The target is a MoaD/ThiS family protein from Candidatus Lokiarchaeota.

Target sequence: MKEMNSITIELRIFANLRDILGFKITKLDITKGSTIRDLLFYIRDNFSAGADFIQNVLDSTGEKMLPYVKILINGRILMGSNLLKTEINEENSVIAIFPPVGGG

Starting minibinder: PSEEYRRELEEFIRELRRILEQLGDDDPIAEDLRDIIDYLEDLKKNGKDDDVEDVREFRRFLIGRFRHAARQARERRAQ

The predicted pose of the binder on its target:
Amino acid sequence: MKEMNSITIELRIFANLRDILGFKITKLDITKGSTIRDLLFYIRDNFSAGADFIQNVLDSTGEKMLPYVKILINGRILMGSNLLKTEINEENSVIAIFPPVGGG
Amino acid sequence: PSEEYRRELEEFIRELRRILEQLGDDDPIAEDLRDIIDYLEDLKKNGKDDDVEDVREFRRFLIGRFRHAARQARERRAQ
Repeated sequence: MKEMNSITIELRIFANLRDILGFKITKLDITKGSTIRDLLFYIRDNFSAGADFIQNVLDSTGEKMLPYVKILINGRILMGSNLLKTEINEENSVIAIFPPVGGG
Repeated sequence: PSEEYRRELEEFIRELRRILEQLGDDDPIAEDLRDIIDYLEDLKKNGKDDDVEDVREFRRFLIGRFRHAARQARERRAQ
């Protein structure tokens, strides 16, 4: 039974992160109001390749996004020093994660 | 999404499809590009955003790497 404060989101994973995680799209139930940081750590802790995933998204401190990693909520690129604190509140939000990429 | 937002996405998608035409079927960059086009089509159809600047920001993030890939593909064909 889904909790009253739970929302369903769609996670879309691109480029080499797909190879790491083994999927392109999945749906997750998260607590309404979870931050982007909360979501990233949820992925770290709940997928078998989560440790590899998080190393490709956050710096070694776990406090900052790596350069050129982009996260979008419903098509809007998150920017600024507070991007990891952005809350996810809307049912059926689409969260897209693009890794830093080198040459092809 | 607003008509202006949808139109901006359509233009971005069209640009990406032209790049896709220049890549080989088995090019791994082509798979990435197809997945991005699918995402943009979904934003156009079902998206919750209508700020045109968000589309332009995303385009700026992506377009250089795919233009580079298209140039490399053209050079391979010229050989």

All structures and outcomes described here are model predictions, and none was measured in an experiment.

## Variant 1: Gln72Lys

Gln72Lys, in the binder's third helix, outperformed the starting design in silico and became the baseline. Neither side chain made steady contact with the target, so the interface offered no explanation.

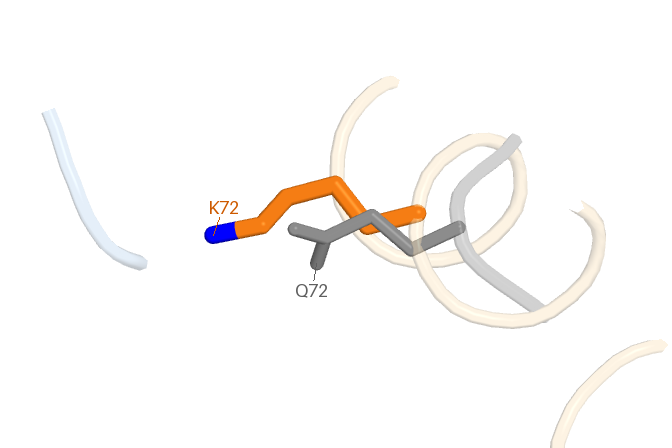
Gln72Lys, with the old side chain gray and the new one orange; target residues, blue in close-ups, are too distant to appear. The close-ups each come from a single predicted structure, whose polar contacts are dashed; the discussion ignores those that don't recur across predictions.

## Variant 2: Phe61Gln

Phe61Gln, also in helix 3, ranked worse and was dropped. The phenylalanine had rested against the target's Lys70, Ile77 and Phe98. Glutamine kept the first two and hydrogen-bonded to Lys70, but lost Phe98. The polar bond probably could not make up for the aromatic packing.

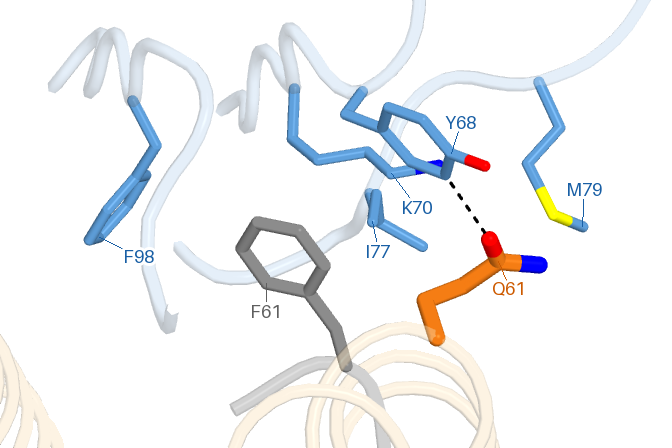
Phe61Gln beside target Tyr68, Lys70, Ile77 and Phe98.

## Variant 3: Glu31Arg, Leu62Glu, Gly64Pro

Together, Glu31Arg, Leu62Glu and Gly64Pro had a strongly negative predicted effect and were discarded. The model could not place the binder reliably. In helix 2, Glu31 had formed salt bridges with target Arg18 and Lys24, which an arginine should repel. Leu62 had only grazed target Val101 and Gly64 had no steady contact, but a new charge or a proline could have disturbed helix 3. No single cause was isolated.

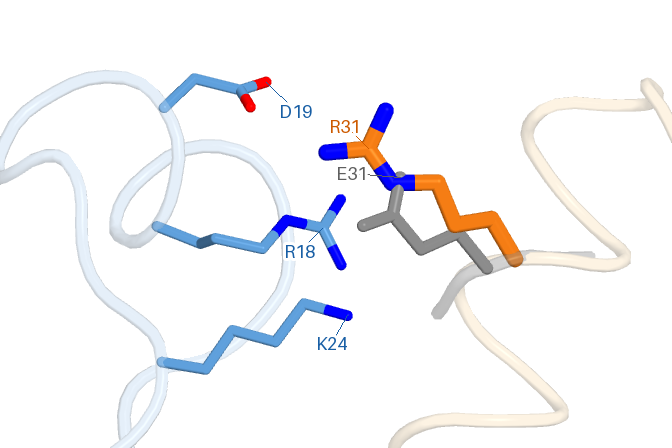
Glu31Arg laid onto the earlier pose, near target Arg18, Asp19 and Lys24.

## Variant 4: Ile36Val

Ile36Val gave a better predicted binder and became the baseline. Like isoleucine, valine lay against the target's Phe14 and Phe98 from helix 2, while binder Arg65 loosened its contact with target Val101. The smaller hydrophobe may have fitted the aromatic surface more comfortably, though the contacts showed no clear gain.

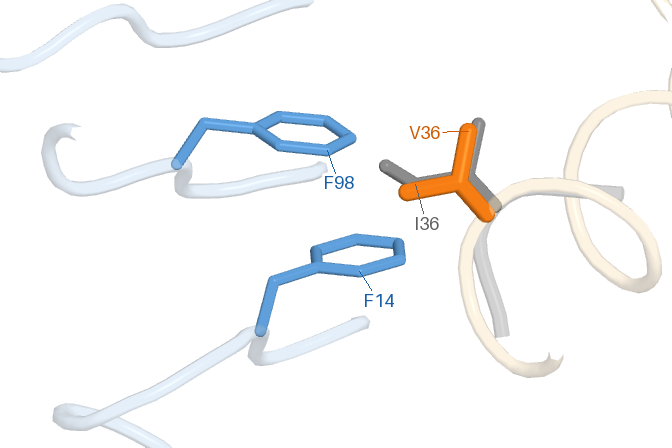
Ile36Val with target Phe14 and Phe98.

## Variant 5: Lys48Pro, Asp49Pro, Arg65His

The combination of Lys48Pro, Asp49Pro and Arg65His underperformed badly in silico and was not kept. From the loop between helices 2 and 3, Lys48 had touched target Asn74 and Asn92 and formed a salt bridge with Glu90; proline lost all of this. Position 49 still only brushed Asn74. His65 gained a hydrogen bond to the target's Val101 backbone, but the lost lysine contacts or a stiffened loop may have outweighed it.

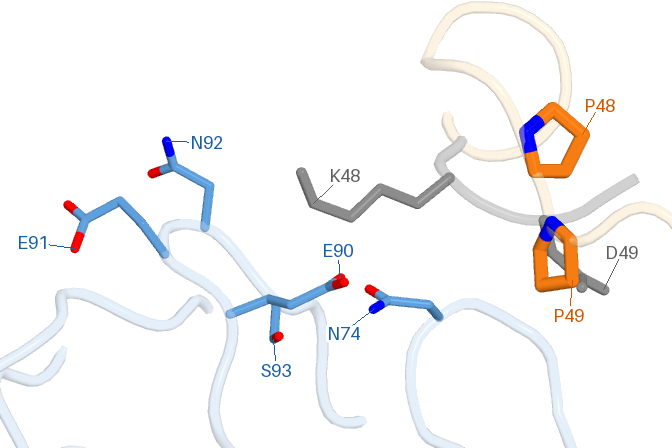
Lys48Pro and Asp49Pro near target Asn74, Glu90 and Asn92.

## Variant 6: Glu31Asp, Tyr39Arg, Phe61Glu

With Glu31Asp, Tyr39Arg and Phe61Glu, the design ranked far worse and was set aside. No dependable binding pose emerged. Tyr39, in helix 2, had covered target Arg12, Phe14, Ala96 and Phe98, and Phe61 had met Lys70 and Phe98. Putting charges on this largely hydrophobic surface seemed the likeliest problem, although shortening Glu31 could also have weakened its salt bridge with target Arg18.

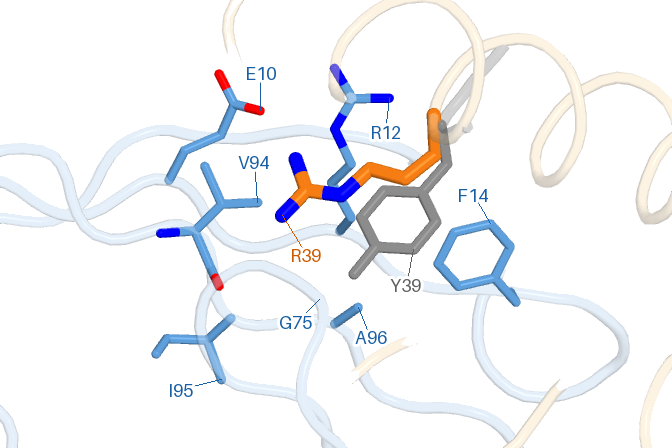
Tyr39Arg superimposed on the earlier pose, with target Arg12, Phe14 and Ala96.

## Variant 7: Lys48Tyr

Lys48Tyr was a much poorer predicted binder, so lysine stayed. Tyrosine still touched target Asn74 but lost Asn92 and the salt bridge to Glu90, and binder Val36 came away from target Phe98. This polar, acidic edge apparently suited a flexible, positive side chain better than a ring.

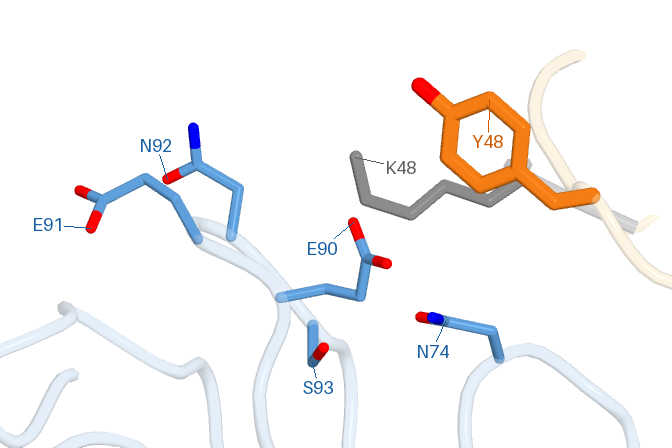
Lys48Tyr beside target Asn74, Glu90 and Asn92.

## Variant 8: Asp32Ser

The predicted effect of Asp32Ser, in helix 2, was strongly negative, and the baseline stood. Aspartate had sat against target Ala15 and formed a salt bridge with Arg18. Serine merely brushed Ala15, and binder Phe61 also lost target Phe98. The missing charge pair was the most plausible cause.

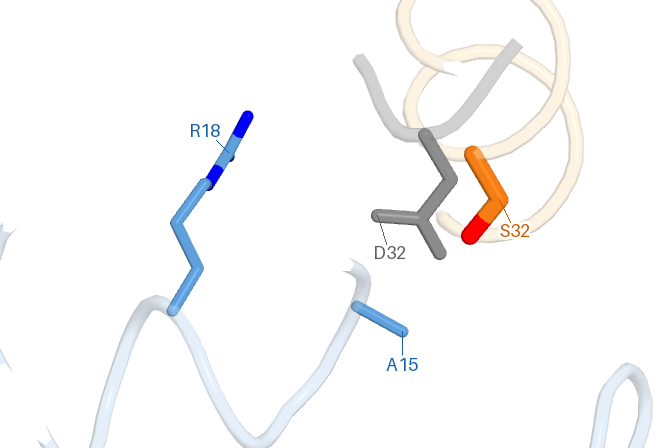
Asp32Ser with target Ala15 and Arg18.

## Variant 9: Phe58Trp

Phe58Trp ranked far worse and was rejected. From helix 3, phenylalanine had nestled among the target's Leu72, Ile77 and Phe98, whereas the tryptophan variant could not be placed with confidence. The larger ring probably overfilled this hydrophobic site.

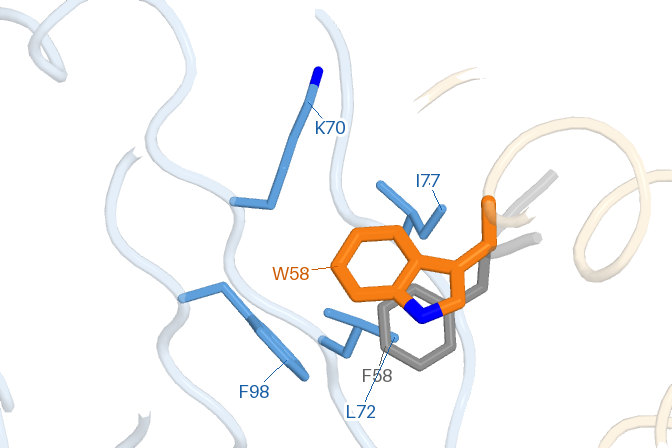
Phe58Trp among target Lys70, Leu72, Ile77 and Phe98.

## Variant 10: Asp54His

Asp54His, early in helix 3, underperformed by a wide margin in silico and was dropped. Aspartate had leaned on target Arg76. Histidine did too, adding hydrogen bonds to Arg76 and the Ile77 backbone, and binder Asp49 gained a salt bridge with Arg76. However, binder Val36 and Phe61 both lost target Phe98, and Lys48 lost Asn74. The polar gains may have come at the expense of central packing.

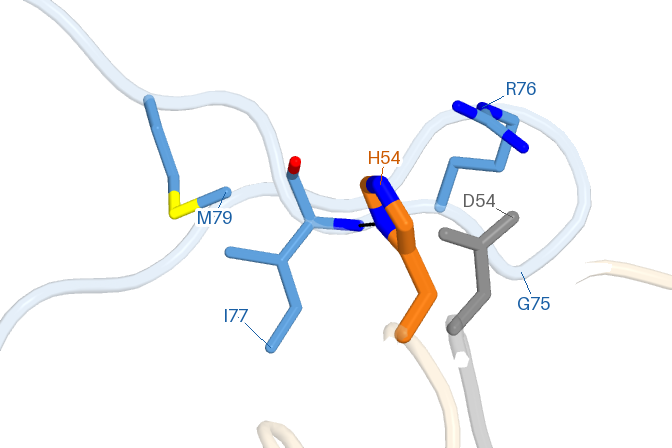
Asp54His near target Gly75, Arg76 and Ile77.

## Variant 11: Pro28Arg, Arg65Gln, His68Lys

Pro28Arg, Arg65Gln and His68Lys together had a positive predicted effect, and all entered the baseline. Where proline had made no steady contact in helix 2, Arg28 hydrogen-bonded to the target's Ala15 backbone and paired with Asp19, despite lying near the like-charged Arg18. Gln65 hydrogen-bonded to the backbone of target Val101, which arginine had only grazed. Binder position 68 stayed clear of the target. The variant alone could not show which mutation helped.

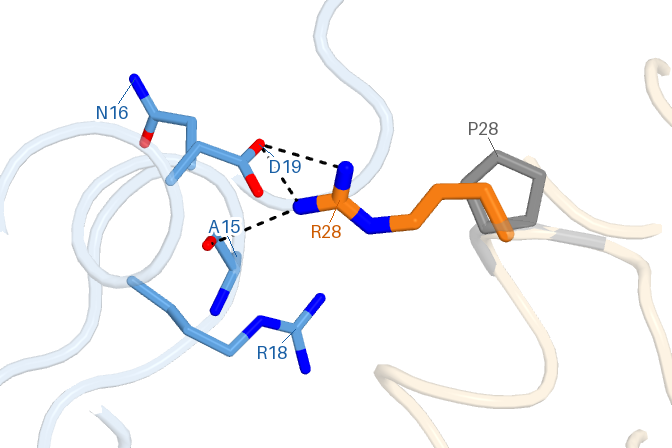
Pro28Arg with target Ala15, Arg18 and Asp19.

## Variant 12: Phe58Leu

Phe58Leu ranked better and was carried forward. Leucine preserved the contacts with target Leu72 and Phe98, while binder Leu62 reached Phe98 and Asp54 gained a hydrogen bond to the target's Ile77 backbone. Given the tryptophan result, a smaller hydrophobe probably let helix 3 settle more snugly.

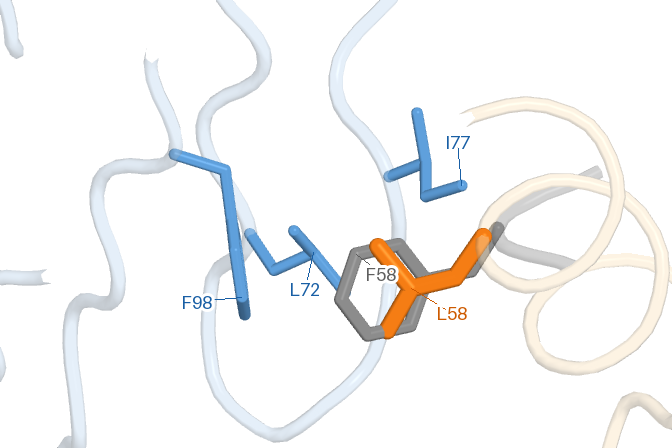
Phe58Leu against target Leu72, Ile77 and Phe98.

## Variant 13: Lys48Ala, Phe61His, Gln65His

Combining Lys48Ala, Phe61His and Gln65His produced a poorer predicted binder, which was not retained. Lys48 had by now been touching target Asn74 and hydrogen-bonding to the Glu91 backbone; alanine barely reached Asn74. His61 kept target Tyr68 and Lys70, adding Phe98 and hydrogen bonds to the Tyr68 and Pro99 backbones. His65 touched Val101 without glutamine's hydrogen bond. The losses may have outweighed the gains, but the mutations could not be judged separately.

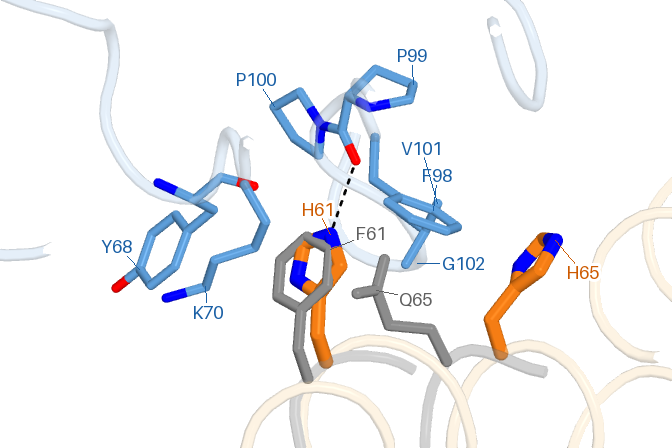
Phe61His and Gln65His near target Tyr68, Lys70, Phe98, Pro99 and Val101.

## Variant 14: Arg28Ala

Arg28Ala ranked about level with the baseline, which remained in place. Alanine gave up the bonds to target Ala15 and Asp19, but also removed the positive charge beside Arg18. Arginine's contacts therefore seemed to bring little net benefit, suggesting that variant 11 owed its gain to removing proline or to its other mutations.

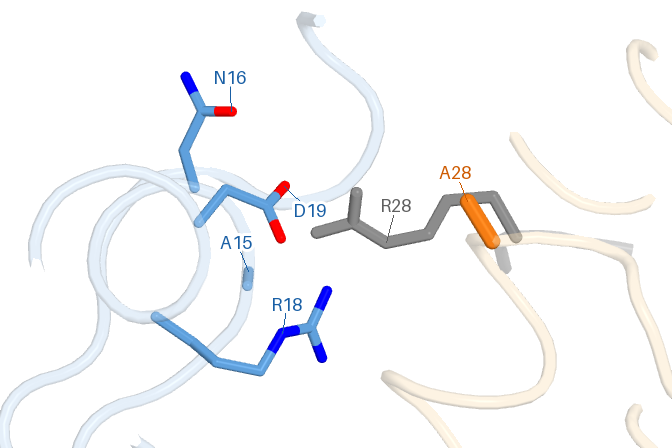
Arg28Ala near target Ala15, Arg18 and Asp19.

## Variant 15: Asp32Gly

For Asp32Gly the predicted effect was negative, and aspartate was kept. Glycine lost target Ala15 and the salt bridge with Arg18, and binder Glu31 lost its own bridge to that arginine. As with serine, the missing carboxylate was the likely cause, and glycine may also have loosened the helix.

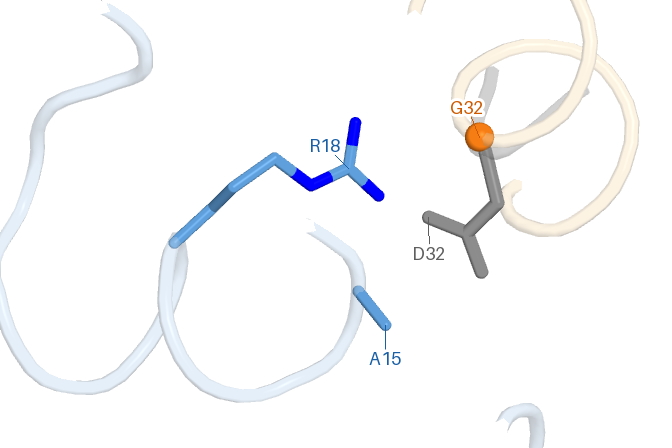
Asp32Gly beside target Ala15 and Arg18.

## Variant 16: Gln65Leu

Gln65Leu was a far poorer predicted binder and was discarded. Leucine still touched target Val101 but could not hydrogen-bond to its backbone. Binder Leu58 also lost target Phe98, Asp54 lost its bond to Ile77, and Asp49 left Arg76. A polar side chain at position 65 may have helped keep helix 3 seated.

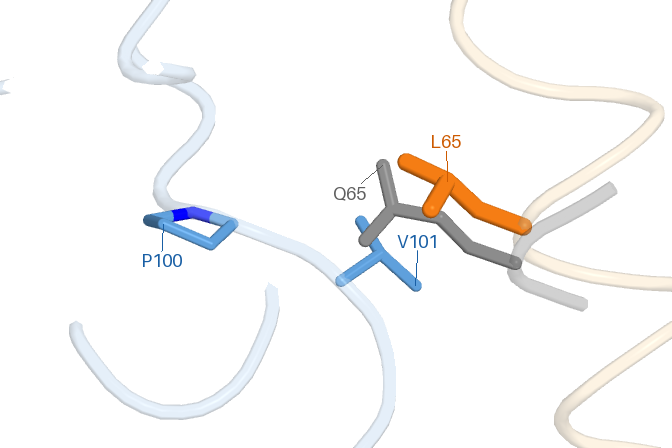
Gln65Leu with target Pro100 and Val101.

## The final design

The best design was variant 12, carrying Pro28Arg, Ile36Val, Phe58Leu, Arg65Gln, His68Lys and Gln72Lys. It ranked far better than the start, with a confidently predicted interface.

Final sequence: PSEEYRRELEEFIRELRRILEQLGDDDRIAEDLRDVIDYLEDLKKNGKDDDVEDVRELRRFLIGQFRKAARKARERRAQ

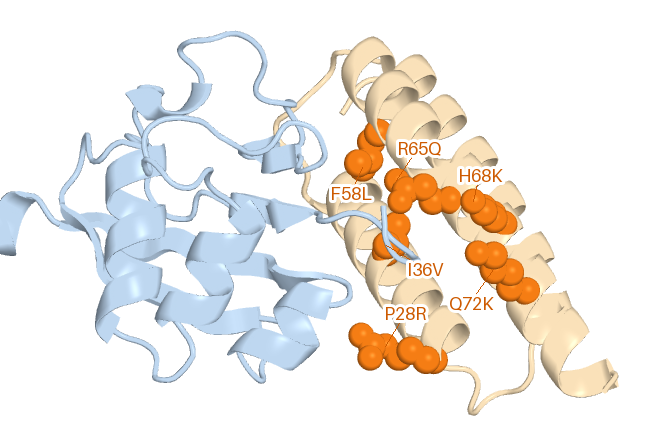
The final complex, with the target pale blue, the binder pale orange and the changed side chains as orange spheres.

## What the target wants

The predictions favored hydrophobic cover for the target's Phe14, Leu72 and Phe98, with modestly sized valine at binder position 36 and leucine at 58. Aromatic Tyr39 and Phe61 stayed in the best design, though only position 61 was tested alone.

Around that center, they favored an acid at binder position 32 facing target Arg18. Binder Glu31, Asp35 and Asp42 also paired with the target's basic Arg18, Lys24 and Arg12, but were never mutated individually. The preferred residues elsewhere were lysine at 48 near target Asn74, Glu90 and Glu91, aspartate at 54 beside Arg76, and glutamine at 65 bonding to the Val101 backbone. Position 28 accepted arginine or alanine.

The predictions argued against tryptophan at 58, neutralizing 32, tyrosine at 48, histidine at 54, glutamine at 61 and leucine at 65. Proline insertions into the loop or helix 3 and charges on the hydrophobic face also fared poorly, though only in combinations. Extra hydrogen bonds were no guarantee of a better rank, particularly when packing against target Phe98 was lost.